# Varying an antibody Fv against a bacteriocin export transporter

An aspartate sits in a loop beside a largely helical surface of the target, a putative bacteriocin export ABC transporter from Abiotrophia. The binder is an antibody Fv that spans both loop and helices.

Target sequence, possibly a single domain: MIHLAHIDKKFGRHQVLKDVNLDVPAHSFTVIHGKSGSGKSTLLNILGLLTHYDAGQYQLFGQPAPAPYSSQAMKLRREAISYVFQNFALIDNESIEQNLKLASHYLPKSQASRQAMLAALEAVNLDLPLKTKVYTMSGGEKQRLALARLKLRDSRLILADEPTGSLDAENKTIIIQLLRSFADQGKAVLVVTHDPDFLEVADSRMELN

Starting design: VH: QVQLQESGPGLVKPSETLSLTCTVSGFSDEVINLHWVRQAPGKGLEWLGVIISKEMALYNTPFTSRLTISVDTSKNQFSLKLSSVTAADTAVYYCARTKSKAFSHWGQGTLVTVSS VL: EIVLTQSPDFQSVTPKEKVTITCRASQSVYIFVHWYQQKPDQSPKLLIKHASFLESGIPSRFSGSGSGTDFTLTINSLEAEDAATYYCQQSFSRPFTFGQGTKLEIK

Folding the sequences together gives this model.
Amino acid sequence: MIHLAHIDKKFGRHQVLKDVNLDVPAHSFTVIHGKSGSGKSTLLNILGLLTHYDAGQYQLFGQPAPAPYSSQAMKLRREAISYVFQNFALIDNESIEQNLKLASHYLPKSQASRQAMLAALEAVNLDLPLKTKVYTMSGGEKQRLALARLKLRDSRLILADEPTGSLDAENKTIIIQLLRSFADQGKAVLVVTHDPDFLEVADSRMELN
Amino acid sequence: QVQLQESGPGLVKPSETLSLTCTVSGFSDEVINLHWVRQAPGKGLEWLGVIISKEMALYNTPFTSRLTISVDTSKNQFSLKLSSVTAADTAVYYCARTKSKAFSHWGQGTLVTVSS
Amino acid sequence: EIVLTQSPDFQSVTPKEKVTITCRASQSVYIFVHWYQQKPDQSPKLLIKHASFLESGIPSRFSGSGSGTDFTLTINSLEAEDAATYYCQQSFSRPFTFGQGTKLEIK
Repeated sequence: MIHLAHIDKKFGRHQVLKDVNLDVPAHSFTVIHGKSGSGKSTLLNILGLLTHYDAGQYQLFGQPAPAPYSSQAMKLRREAISYVFQNFALIDNESIEQNLKLASHYLPKSQASRQAMLAALEAVNLDLPLKTKVYTMSGGEKQRLALARLKLRDSRLILADEPTGSLDAENKTIIIQLLRSFADQGKAVLVVTHDPDFLEVADSRMELN
Repeated sequence: QVQLQESGPGLVKPSETLSLTCTVSGFSDEVINLHWVRQAPGKGLEWLGVIISKEMALYNTPFTSRLTISVDTSKNQFSLKLSSVTAADTAVYYCARTKSKAFSHWGQGTLVTVSS
Repeated sequence: EIVLTQSPDFQSVTPKEKVTITCRASQSVYIFVHWYQQKPDQSPKLLIKHASFLESGIPSRFSGSGSGTDFTLTINSLEAEDAATYYCQQSFSRPFTFGQGTKLEIK
């Protein structure tokens, strides 16, 4: 799924990533851990085709990764890659339904139906009406909506950035186990986090300095 | 606070339709997690189905041809109809609400006896 | 469908003793198992959610553990009021299913 060889990234004179090597197969749960500011989010953005890297090689789905702003990258982000963010990346002033419709814009009608949306919410244990406004939801509920969005799109690669960072213990455990289940169902799941609870479910791990 | 109350006839004749109502306090757009569960006398619990939208319910496989679950949001009422009943359908019927798929709230249950 | 098998079916127990009830799933349900207590002529009462999280208002003598296929409900110091039937339930996959029950009685 993902192969990195000797990846470097700088912002100005600040070296954020140096000589990063990584393999992420299908059916896997990979955890990248390290202290805040260690470049975990930058690495994730490179992997998600959201920013470029300065040196090295990146293969995605067995092919050289396209440039982040290319039409090829846009297609991959639309169809094959899903992001789970600590800040949820939801539209707070819109409903659950509106947030799910945006995720399903390019999907077949059967995957964009009201029934498909309700099934996705059930799959992540989110017991709220479709018209619920996102800003009224708890952090745990927002993160489950983000996972429902991912479930609806049926992506091959899941990139999660601190997906439990604002959650209580029960909700954290639910999110970890849902992500583990997605990996067992065939997806490649990669989580960047400082939370050691993820290490117990990981198939592989990498520490960033 | 969610409160649940089942109501309906306690006796139904074989081959007829069993019809029950669940009244839910605090009913609004949170209805999408309301389930029906039954328990035959001296037996375990059996999940019948869930209503997931105003227009759609999902049923346990043995009941797909006989069971209808519906909601009337104007009356805060859920309905269960089970057609072509036999003695095997004699049970206490519960409506229940989930929170994160755990059944956190149960009605008191209503016994329905199928007998001629 | 996912079958849950509880053990034992019945247990006669002495107050103050530790009681252990098991639930085995026919396939992995991760942590999506819940435990209920049911006394005669009463509705089931949620005790433990998601394998190990105690429901609000439930005494701390109740605890749960397990993941995958094997789950355990423990009552660390049995009280007379704990005489009841106990059920596990999985919510990982529809249809939701229950174990057959474990009846605890006081000696």

Residues are numbered sequentially along each chain, not by an antibody scheme. All structures and outcomes here are computed, and none is measured in a laboratory.

At the start, the heavy chain meets that aspartate, target Asp127, along with target Glu122, Asn125 and Arg144. The light chain lies mainly along the target helix from Ala169 to Asp184. Each step alters the running best and is compared with it.

## Step 1: Heavy I52E

The swap heavy I52E, in CDR-H2, outperforms the start in silico by a wide margin. The isoleucine only grazes target Leu118, so little packing is given up. The glutamate lies near target Glu122, where like charges should repel, so its own contacts do not explain the gain. Elsewhere, heavy Lys101 gains a salt bridge to target Glu122, and light Lys49 stops packing against target Glu170. The swap is carried forward.

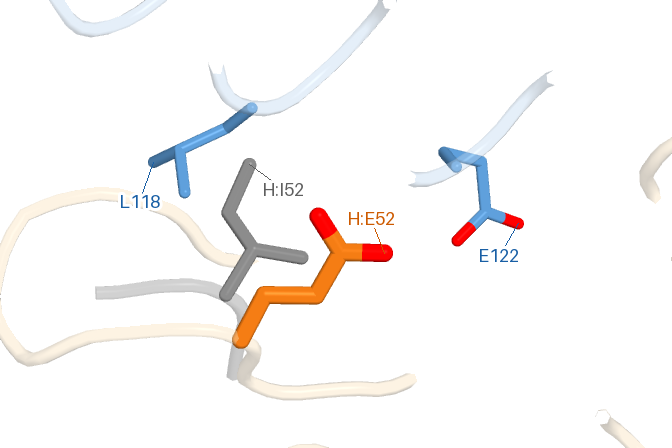
Heavy I52E, with the old side chain in gray, the new one in orange, and target Leu118 and Glu122 in blue. Here and below, any dashes link polar atoms that lie close in one sampled model; the text counts only contacts that most of the models share.

## Step 2: Heavy I32Y and M56I

Together, heavy I32Y in CDR-H1 and heavy M56I in CDR-H2 are computed to be favorable. Heavy Ile32 rests against target Pro129, while the larger tyrosine also reaches target Asp127. At heavy position 56, both side chains cover target Leu118.

Target Asp127 also gains hydrogen bonds from heavy Asn33 and Thr98 and contact with heavy Lys101, although heavy Glu30 eases away from target Pro129. A closer fit around the loop may explain the gain, but neither swap can be credited alone. Both join the running best.

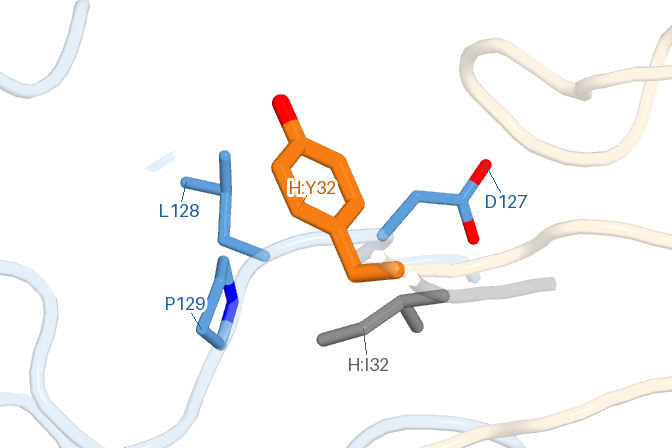
Heavy I32Y beside target Asp127, Leu128 and Pro129.

## Step 3: Light Y30W

With light Y30W, in CDR-L1, the Fv is predicted to bind far worse. The tyrosine lies against target Arg180 and Ser181 and hydrogen-bonds to target Asp184. Tryptophan is bulkier and lacks the hydroxyl, which may spoil that fit. The variant cannot be placed reliably, so its contacts are unknown. Tyrosine stays.

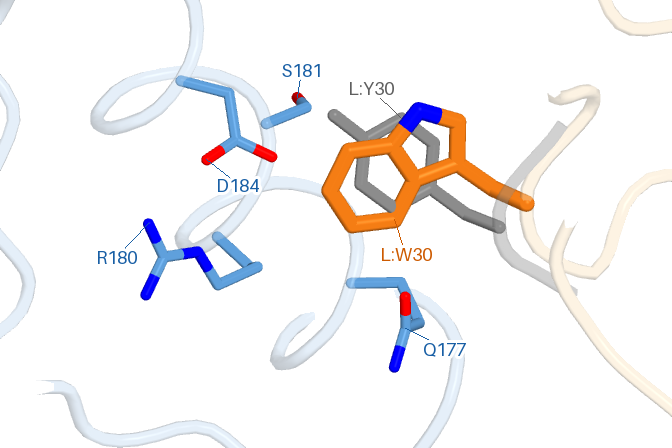
Light Y30W with target Gln177, Arg180, Ser181 and Asp184.

## Step 4: Light I31L

Light I31L, the next position in CDR-L1, underperforms heavily in silico. Isoleucine sits against target Thr173 and Gln177. Leucine keeps both and adds target Ile174, but neighboring light Phe32 loses its contact with target Gln177. Moving the side chain's branch point may disturb how these neighbors share the helix surface. The swap is dropped.

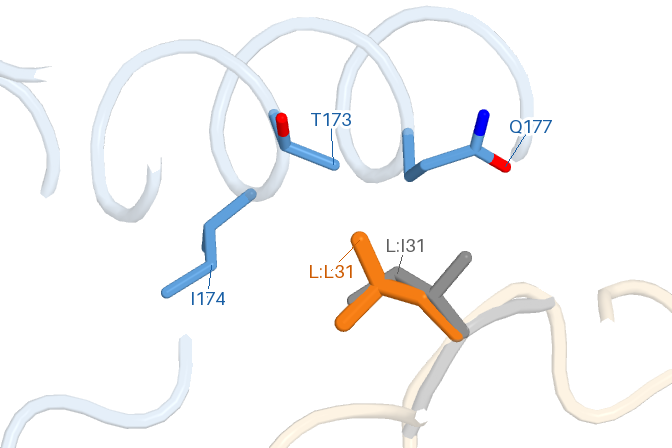
Light I31L against target Thr173, Ile174 and Gln177.

## Step 5: Light I31T

Light I31T is computed to be unfavorable. Threonine branches where isoleucine does and still touches target Thr173 and Gln177. Light Tyr30 gains contact with target Gln177, while light His50 loses its hydrogen bond to target Glu170. The penalty is milder than for leucine, suggesting that the branching suits this site but a smaller, polar side chain fills it less well. Isoleucine remains.

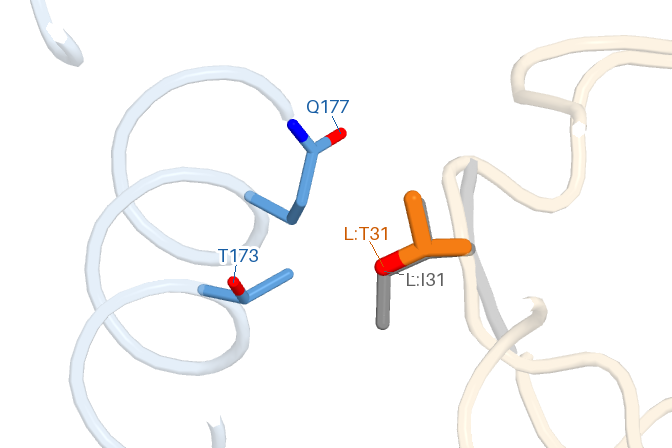
Light I31T next to target Thr173 and Gln177.

## Step 6: Heavy I56S

The variant with heavy I56S is predicted to bind worse. Isoleucine gives CDR-H2 a nonpolar contact with target Leu118, which serine scarcely reaches. Leaving that leucine less covered is the likely cost, and the running best is unchanged.

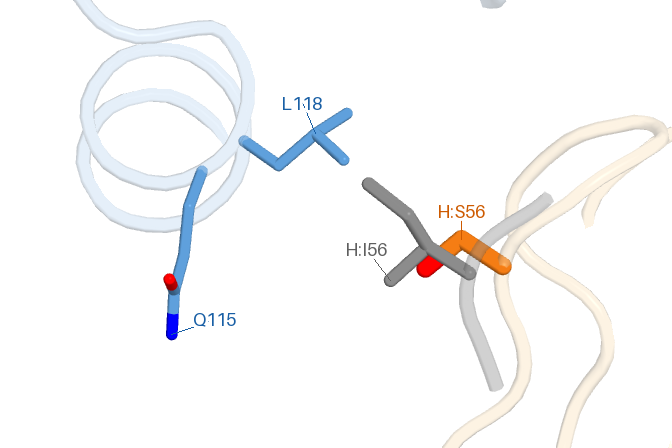
Heavy I56S near target Gln115 and Leu118.

## Step 7: Light F53N

In CDR-L2, light F53N is computed to be strongly unfavorable. The phenylalanine ring spreads over target Ala169, Glu170 and Thr173. A small amide probably cannot replace so broad a surface, though the variant yields no dependable model of the complex to confirm this. Phenylalanine is kept.

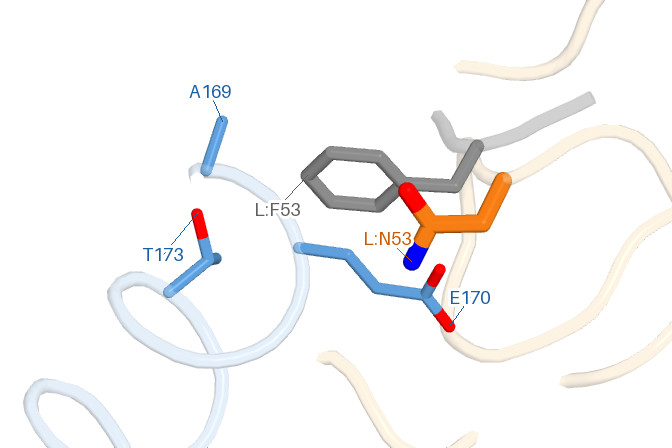
Light F53N with target Ala169, Glu170 and Thr173.

## Step 8: Heavy E30L

Heavy E30L, in CDR-H1, underperforms the running best in silico. Glutamate only brushes target Pro129, whereas leucine settles against it. However, heavy Thr98 loses its hydrogen bond to target Asp127, and heavy Lys101 loses its salt bridge to target Glu122. These losses may outweigh the new nonpolar contact. The swap is set aside.

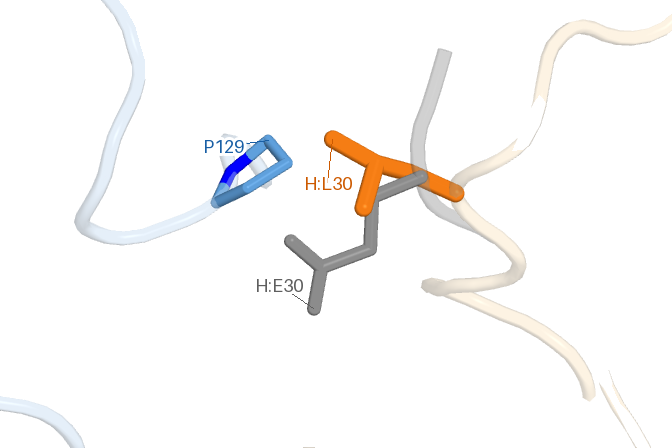
Heavy E30L beside target Pro129.

## Step 9: Light F32W

Light F32W, in CDR-L1, gives a design predicted to bind much worse. Phenylalanine touches target Asn125 in the loop and target Gln177 and Leu178 in the helix. Tryptophan trades the Asn125 contact for target Ile174, and the hydrogen bond from heavy Thr98 to target Asp127 disappears. The larger ring may unsettle the fit between helix and loop. Phenylalanine stays.

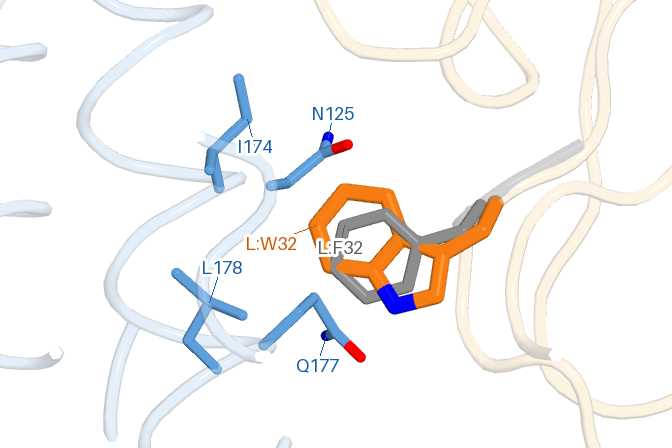
Light F32W among target Asn125, Ile174, Gln177 and Leu178.

## Step 10: Light Y30F

Light Y30F underperforms by a large margin in silico. The swap removes only the hydroxyl, the group suited to hydrogen-bonding with target Asp184. This points to a role for that bond, but the variant's placement is too uncertain to show what the ring still touches. The swap is not kept.

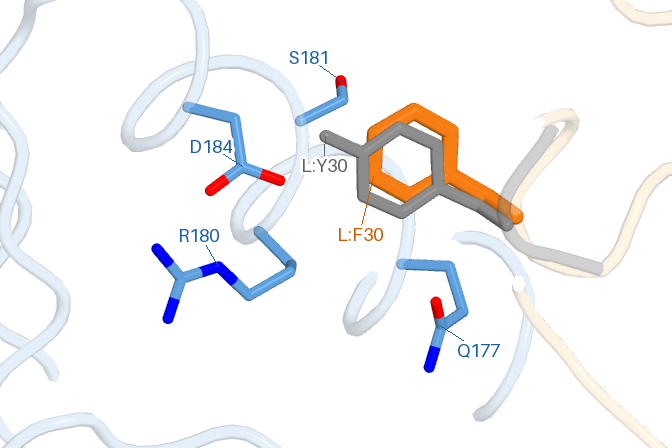
Light Y30F with target Gln177, Arg180, Ser181 and Asp184.

## Step 11: Heavy E30K

The charge reversal heavy E30K is computed to be unfavorable. Like glutamate, lysine makes only glancing contact with target Pro129, so the contacts do not explain the result. Since leucine also loses here, the negative charge may help indirectly. Glutamate remains.

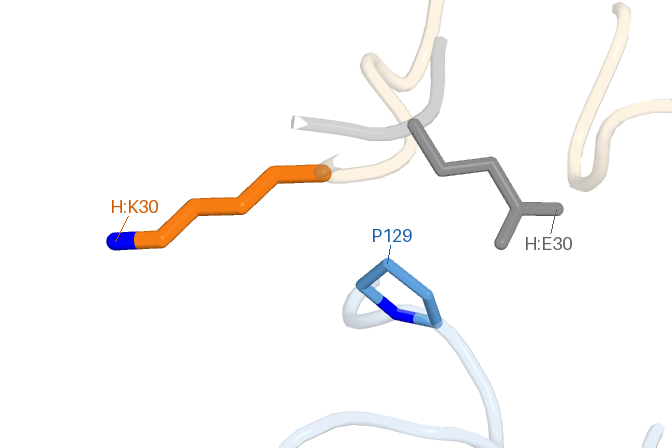
Heavy E30K near target Pro129.

## Step 12: Heavy K101G

With heavy K101G, in CDR-H3, the Fv is predicted to bind far better. Lysine touches target Glu122, Asn125 and Asp127 and forms salt bridges with both acids. Glycine keeps only the backbone hydrogen bond to target Asp127.

Meanwhile, heavy Glu52 comes to rest against target Glu122, heavy Ile56 reaches target Gln115, and light Ser91 gains a backbone hydrogen bond with target Asn125. Removing the long side chain may let the surrounding loops seat more closely. Salt bridges can also be worth less than they appear, because their charges must shed water. This variant becomes the running best.

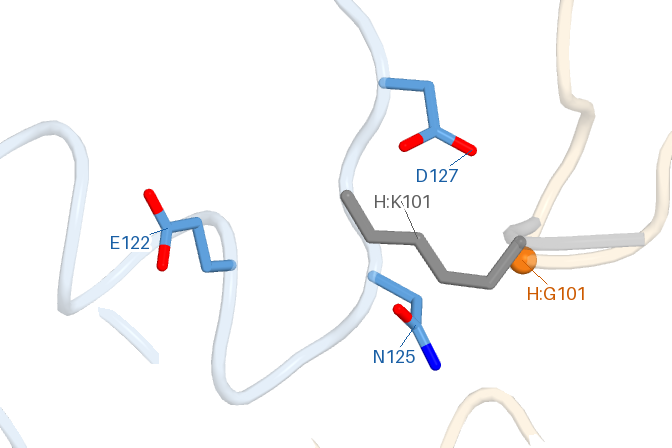
Heavy K101G with target Glu122, Asn125 and Asp127.

## Step 13: Light Y30F

Light Y30F, now made alongside heavy Gly101, underperforms in silico. Phenylalanine preserves the packing against target Arg180, Ser181 and Asp184 but cannot hydrogen-bond to the aspartate. Packing also lapses between heavy Glu52 and target Glu122, and between light Lys49 and target Glu170. The penalty is smaller than in step 10, yet the hydroxyl appears useful in both settings. Tyrosine is retained.

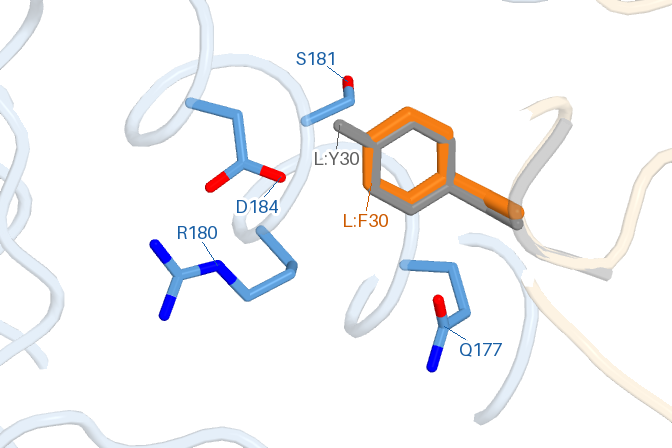
Light Y30F beside target Gln177, Arg180, Ser181 and Asp184.

## Step 14: Heavy T98R and light R94W

The pairing of heavy T98R in CDR-H3 with light R94W in CDR-L3 is computed to be highly unfavorable. Heavy Thr98 hydrogen-bonds to target Asp127, whereas arginine leans on that residue and bonds to target Asn125 instead. Light Trp94 keeps the contact with target Glu122 and adds a backbone hydrogen bond, but the positive charge beside that acid is gone.

Heavy Lys99 gains a backbone hydrogen bond with target Asp127, while heavy Asn33 loses its packing there. Crowding at the loop or the lost charge could be responsible, and the two swaps cannot be separated. Neither is carried forward.

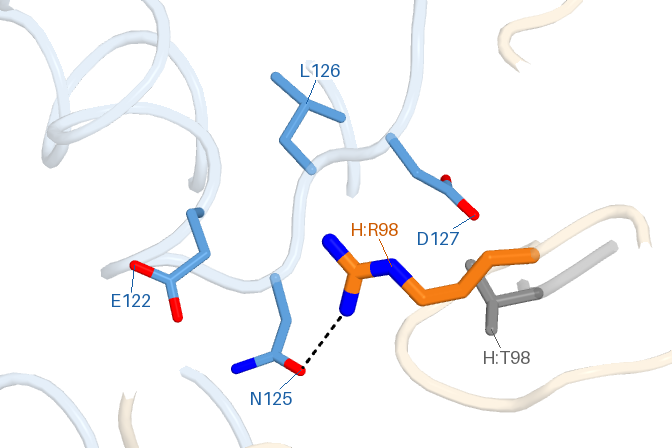
Heavy T98R with target Glu122, Asn125, Leu126 and Asp127.

## The overall best design

The best of the series comes from step 12 and carries heavy I32Y, I52E, M56I and K101G. It is predicted to bind far better than the start, and its interface is modelled with confidence.

Final design: VH: QVQLQESGPGLVKPSETLSLTCTVSGFSDEVYNLHWVRQAPGKGLEWLGVIESKEIALYNTPFTSRLTISVDTSKNQFSLKLSSVTAADTAVYYCARTKSGAFSHWGQGTLVTVSS VL: EIVLTQSPDFQSVTPKEKVTITCRASQSVYIFVHWYQQKPDQSPKLLIKHASFLESGIPSRFSGSGSGTDFTLTINSLEAEDAATYYCQQSFSRPFTFGQGTKLEIK

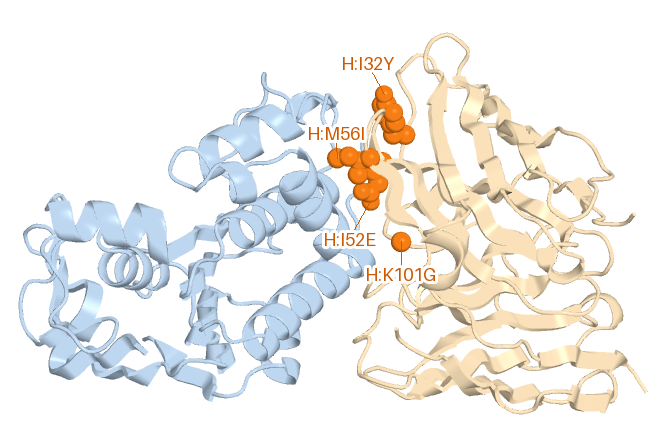
The whole final complex, with the target in pale blue, the binder in pale orange, and side chains that differ from the start as orange spheres.

## What this target wants from a binder

Along the target helix from Ala169 to Asp184, the predictions favor closely fitted light-chain side chains: Tyr30 with its hydroxyl for target Asp184, nonpolar, beta-branched Ile31, and phenyl rings at positions 32 and 53. Light Lys49 and His50 pair with target Glu170, though neither is varied here.

Around target Asp127, they favor small residues that hydrogen-bond through side chain or backbone, namely heavy Thr98, Ser100 and Gly101, of which only the glycine is tested alone. Heavy Tyr32 covers target Pro129 and nonpolar heavy Ile56 covers target Leu118. Glutamate is preferred at heavy positions 30 and 52, for reasons the contacts leave open.

The predictions argue against tryptophan at light 30 or 32, phenylalanine at light 30, leucine or threonine at light 31, and small polar residues at light 53 or heavy 56. They also disfavor lysine at heavy 101, despite its salt bridges, and the combination of heavy Arg98 with light Trp94.